# Designing a minibinder for complement C1q-like protein 4

The target is the C1q domain of human complement C1q-like protein 4.

Target sequence: GYVPRIAFYAGLRRPHEGYEVLRFDDVVTNVGNAYEAASGKFTCPMPGVYFFAYHVLMRGGDGTSMWADLMKNGQVRASAIAQDADQNYDYASNSVILHLDVGDEVFIKLDGGKVHGGNTNKYSTFSGFIIYPD

Starting binder sequence: MTLKEKAEALLEEFAEKAEEIIEEYKESGDRLAELLALADESIEKAVAIRDLLKESKSPEDAKLAKEFIALHNEFTLAALKALLEIKESR

Structure prediction before any mutation:
Amino acid sequence: GYVPRIAFYAGLRRPHEGYEVLRFDDVVTNVGNAYEAASGKFTCPMPGVYFFAYHVLMRGGDGTSMWADLMKNGQVRASAIAQDADQNYDYASNSVILHLDVGDEVFIKLDGGKVHGGNTNKYSTFSGFIIYPD
Amino acid sequence: MTLKEKAEALLEEFAEKAEEIIEEYKESGDRLAELLALADESIEKAVAIRDLLKESKSPEDAKLAKEFIALHNEFTLAALKALLEIKESR
């Protein structure tokens, strides 16, 4: 049967820190135009079951940690940690399957720590696609 | 109960439920609602572990968190594959 074409994949050009929404502005794929680079948010255009994955490269170097949460509106729906162990870079990565309704927003938000920028190197990425419409 | 013990208990419970539901779904296409409910339950367990780990600075606890995330991602991939196989057969 027919499945709507909704998919995106974007990298992170600039560093972020603190409690910011990560604005993945290095957009590679945005079929269906549901991802908005300026806000860093995917806005659900049709109800269905979706897959999301993210990988966030911590800016290391002092025994600190970085938490990166996947948010659905105001709710944490996935969480990941990166932790510096003496001059090593580490990733916070996770994935989820979510049911979404029209207008639900999905985005990656820091809950402490520092994120490396990567220009177009795709060190940090955010992606998703529809599996099943309702 | 230690953080390690709590995390291990959550991992065992999740793995047992996930294996059963994914296997039956792959064989029959039944239990889609249960598969999606298990995905929601996995999120709730991940949030619970996250809350515990934010209180810890132990490298061992961070390693446990990464192990749980890896198991969750194995579940997510297996569930994705199962959902895509049913979609192809429709």

Every structure and effect described here comes from computational prediction, not measurement.

## Edges of helices 2 and 3

Binder E44, in helix 2, has no stable target contact. Is E44→Y predicted to harm or help the complex? Neither; it is roughly neutral. The tyrosine finds no stable partner either, which may explain why. The starting design remains the template, the best design so far, on which each mutant is built.

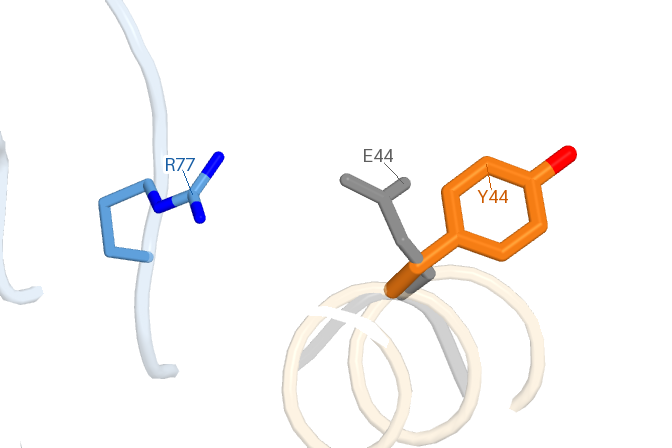
E44→Y near target R77, with the old side chain gray, the new one orange and target residues blue. These views use one predicted model apiece and draw its polar contacts as dashes; some don't hold up in repeat predictions, and the text doesn't count them.

Binder L84, in helix 3, grazes target I131. Is the L84→K mutant predicted to bind more strongly? No, it appears to bind more weakly. The lysine rests against target F129, where a charge may suit the hydrophobic surroundings poorly.

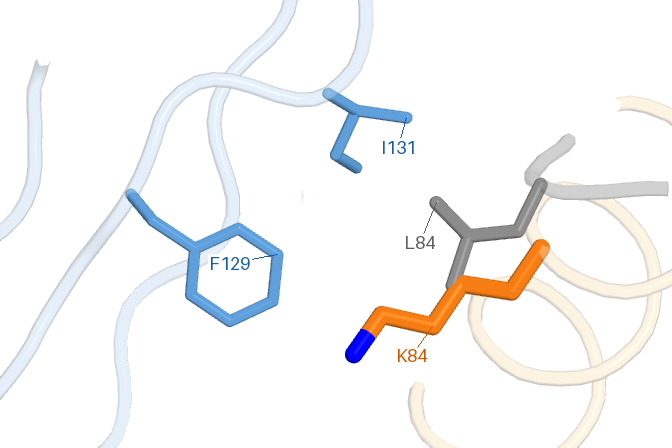
L84→K beside target F129 and I131.

Binder K54 lies against target W67 and forms a salt bridge with D111, binder P59 brushes target Q83, and binder R90 has no lasting contact. How would K54→F/P59→A/R90→W change engagement? It weakens predicted engagement. W90 reaches target Y132, but F54 only skims target D111. The lost charge pair is a plausible cause, though the three substitutions are not tested separately.

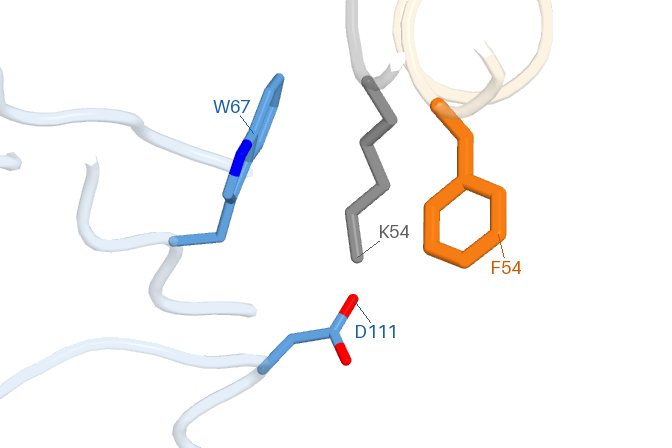
K54→F with target W67 and D111.

## Along helix 2

Binder L36 touches target V49, binder L53 has no stable partner, and binder L84 grazes target I131. Is L36→I/L53→F/L84→K harmful or helpful to the modelled complex? Helpful, and this mutant becomes the template. I36 touches both target V49 and H99, F53 meets target W67, and K84 makes no lasting contact. Since L84→K alone is unfavorable, the added packing along helix 2 is the likelier source of the gain.

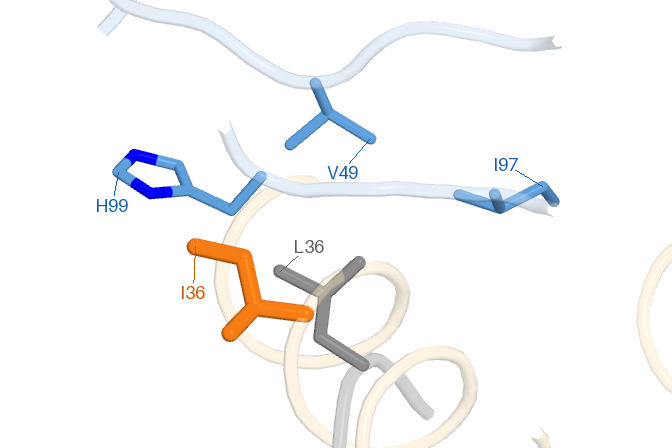
L36→I among target V49, I97 and H99.

Binder I43 sits against target R77, V96 and L98. Is I43→V expected to strengthen binding? No, it appears comparable, and the template stays. The smaller valine keeps only R77, but new contacts, including binder V47 against target R77, may compensate.

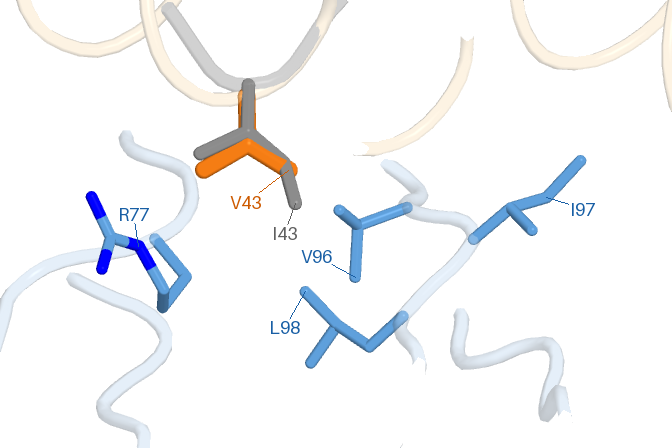
I43→V with target R77, V96, I97 and L98.

Binder L3 and A46 lack stable target contacts, while F53 rests on target W67. How would L3→K/A46→S/F53→L change engagement? It weakens it in the prediction. K3 finds no partner, S46 brushes target S79, and L53 scarcely reaches target W67. Reduced aromatic packing could be responsible, but this mutant alone cannot establish that.

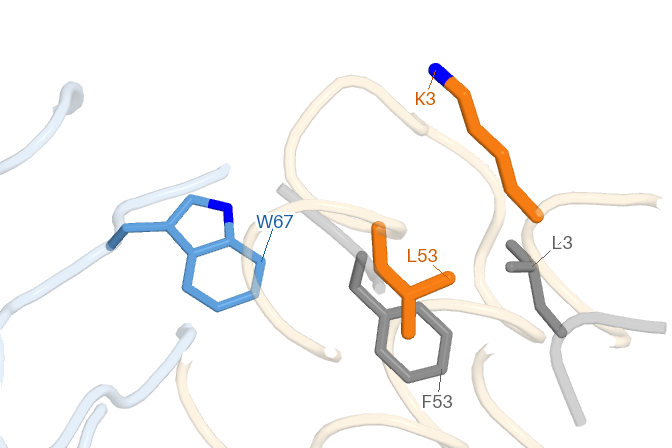
F53→L and L3→K, with target W67 drawn.

Is F53→L alone, replacing the ring that meets target W67, predicted to harm or help? It is very harmful. The leucine makes no stable target contact, which supports the idea that the larger aromatic ring is needed to reach the tryptophan. The template keeps F53.

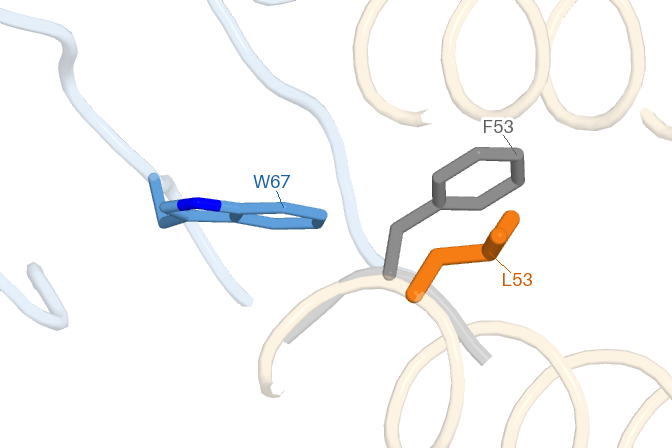
F53→L beside target W67.

Binder R31 lies against target Y132. Is the R31→Y mutant predicted to bind more strongly? Yes, and it becomes the template. Y31 itself has no stable contact here, so local chemistry does not explain the gain. Binder V47, K66 and I69 gain packing with target R77, I81 and N94, respectively, while some other contacts lapse, suggesting a shift in how the binder sits.

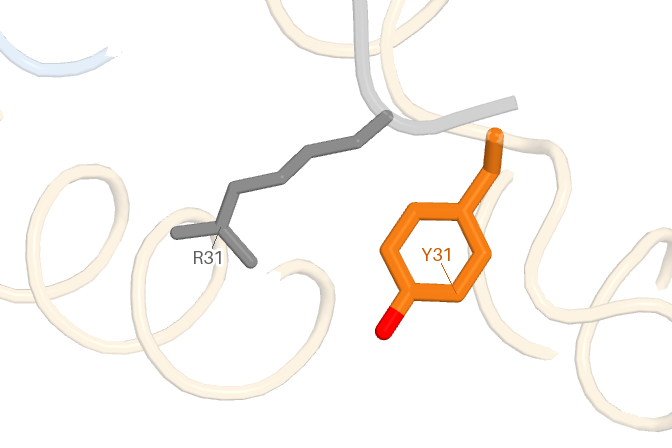
R31→Y, with the old binder laid onto the new pose and no target residue close enough to draw.

## Helix 3 and the target's strands

Binder I86 has no lasting target contact. How would I86→M change engagement? Predicted engagement is essentially unchanged. Methionine reaches target Y132, while binder V47 loses target R77, possibly an even trade.

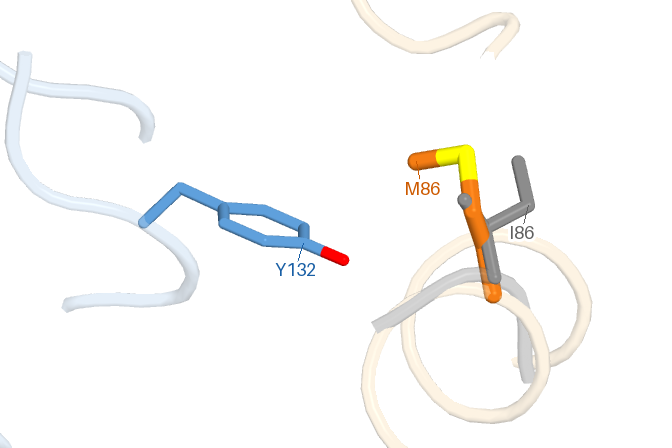
I86→M near target Y132.

Is I86→F, at the same unengaged position, harmful or helpful? Neither; the prediction is roughly neutral. The ring finds no stable partner, suggesting that this position contributes little to the interface. The template keeps I86.

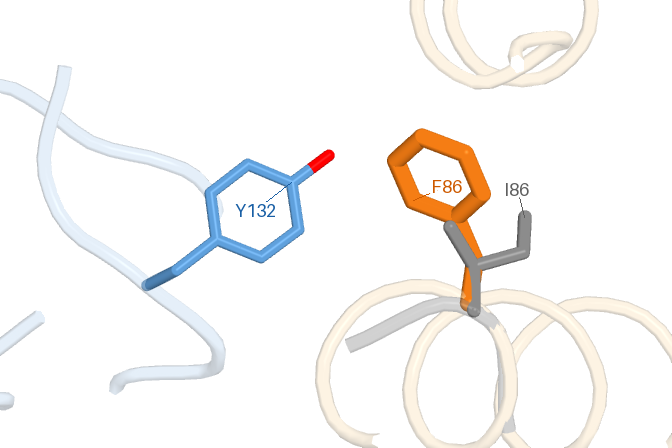
I86→F near target Y132.

Binder N73 touches target N94 and hydrogen-bonds to both the backbone and side chain of target S95. Is N73→A predicted to tighten binding? No, binding appears weaker. Alanine only grazes N94, and its methyl group cannot form hydrogen bonds. The asparagine amide probably anchors the helix to this strand.

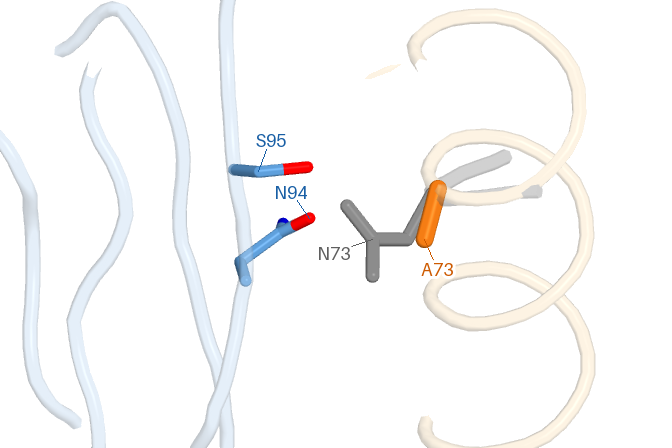
N73→A with target N94 and S95.

Binder K66 lies against target I81, hydrogen-bonds to the backbones of target I81 and Y91, and pairs with target D90. How would K66→V change engagement? It weakens modelled engagement. Valine retains only the packing against I81, so the lost hydrogen bonds and salt bridge are the likely cost.

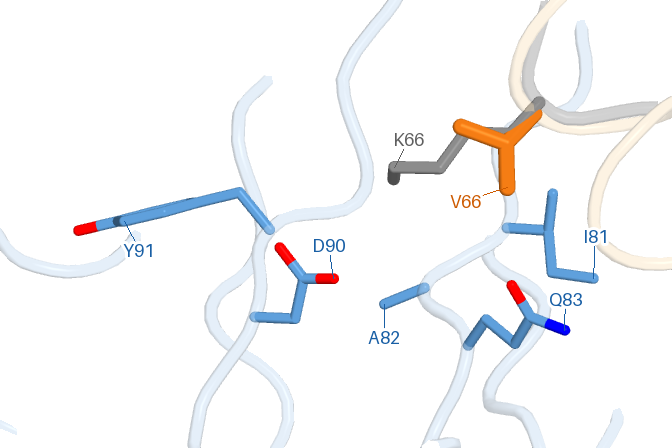
K66→V among target I81, A82, Q83, D90 and Y91.

## Around target W67, S79 and I81

Binder R50 touches target W67 and V76, hydrogen-bonds to S79 and forms a salt bridge with D69. Is R50→K predicted to harm or help? Neither, and the template stays. Lysine pairs with both target D69 and D111, while binder K54 loses its bridge to D111. The charge pairing seems to be redistributed with little net benefit.

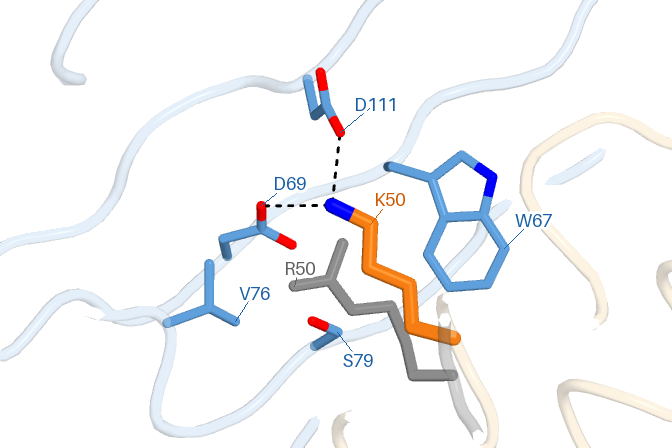
R50→K with target W67, D69, V76, S79 and D111.

Binder K54 engages target W67, D69 and D111, binder I69 rests on target A80 and N94, and binder L77 meets target F51. Is K54→R/I69→Y/L77→N expected to bind more strongly? No, it appears to bind more weakly. R54 keeps target W67 and D111 but loses D69, Y69 lies against target W67, S79 and A80, and N77 trades target F51 for a hydrogen bond to S95. The lost salt bridge, lost hydrophobic contact or added bulk could each contribute.

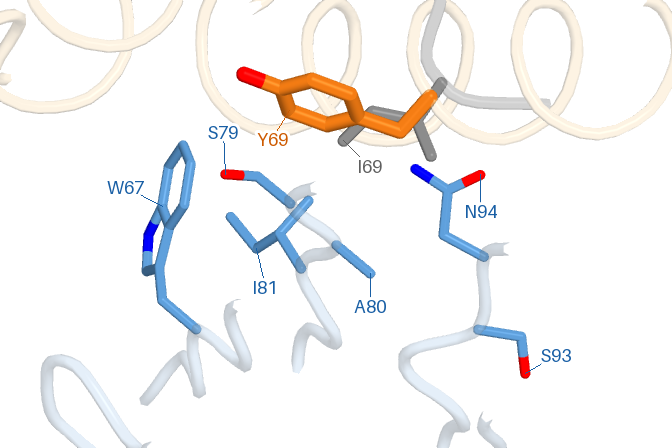
I69→Y among target W67, S79, A80, I81, S93 and N94.

Binder K66 still holds target D90 and the backbones of I81 and Y91. How would K66→L change engagement? Predicted engagement weakens. Like valine, leucine keeps only the packing against target I81. Both results suggest that hydrocarbon cannot replace the lysine's charged amino group.

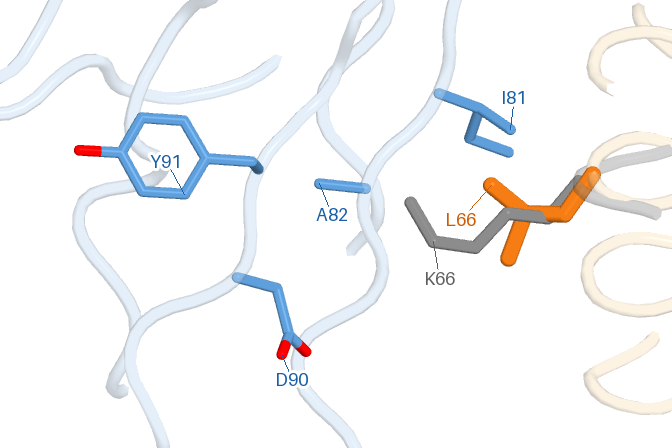
K66→L with target I81, A82, D90 and Y91.

Binder R50 still contacts target W67, D69, V76 and S79. Is R50→S harmful or helpful to the computed complex? Very helpful, and this mutant becomes the template. Serine only brushes target W67 and S79, so its own contacts do not explain the gain. At the other end of helix 2, binder Y31, L32 and L35 now meet target Y132, D134 and V49, respectively. Removing a long, charged side chain may let the helix settle differently, which lysine would not allow.

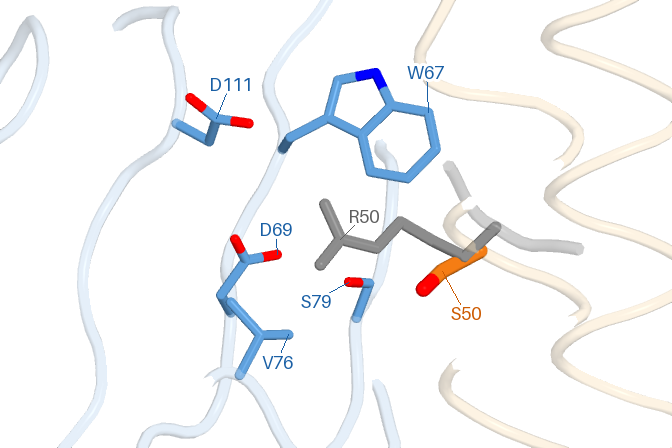
R50→S with target W67, D69, V76, S79 and D111.

## The patch at target V49

Binder L35 rests against target V49. Is the L35→V mutant predicted to bind more strongly? No, it appears to bind much more weakly. Valine has no stable contact, and although binder I36 picks up target V49, binder L32 and L38 lose target D134 and I97. Leucine's extra reach probably helps seat this end, and valine is also less favorable in helices.

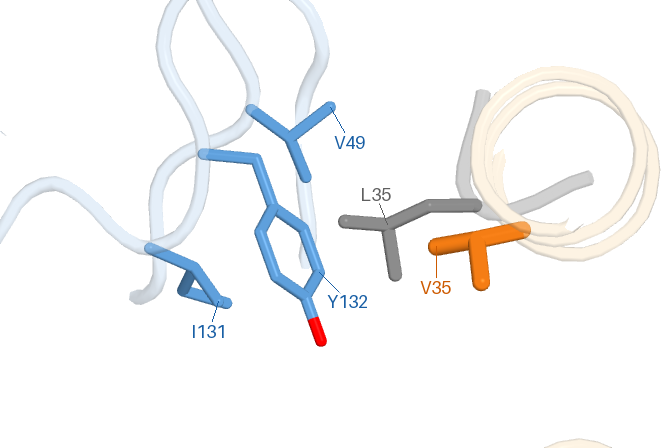
L35→V near target V49, I131 and Y132.

## The whole interface

The best design carries R31→Y/L36→I/R50→S/L53→F/L84→K. It is predicted to engage the target far better than the starting binder, with a confidently modelled interface.

Final binder sequence: MTLKEKAEALLEEFAEKAEEIIEEYKESGDYLAELIALADESIEKAVAISDLFKESKSPEDAKLAKEFIALHNEFTLAALKALKEIKESR

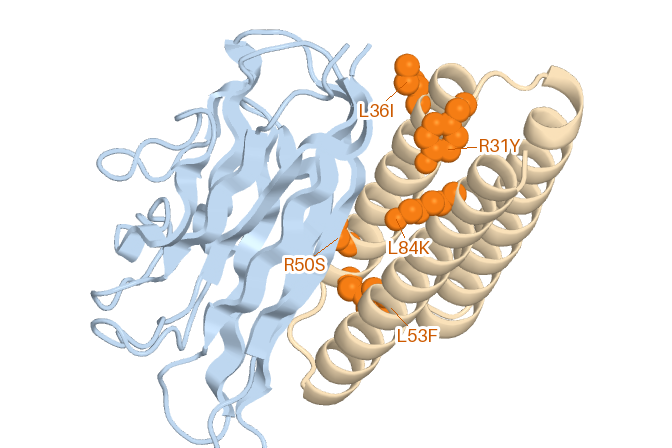
The final complex, with the target pale blue, the binder pale orange and side chains that differ from the start as orange spheres.

The predictions favor a hydrophobic face on binder helix 2, with L35 reaching target V49, L38 and A39 against target I97, and isoleucine or valine at 43 beside target R77. They prefer a small serine at 50 to arginine or lysine. They also prefer phenylalanine to leucine at 53, although its contact with target W67 is not a stable feature of the final model.

The favored polar anchors are binder K66, for target D90 and the nearby backbone, and binder N73, for target N94 and S95. Binder K54, which pairs with target D69 and D111, also looks worth keeping, though it is changed only alongside other positions. Binder positions 44 and 86 tolerate the substitutions tried without benefit. The predictions argue against shortening L35, removing the ring at 53, or replacing K66 or N73 with nonpolar side chains.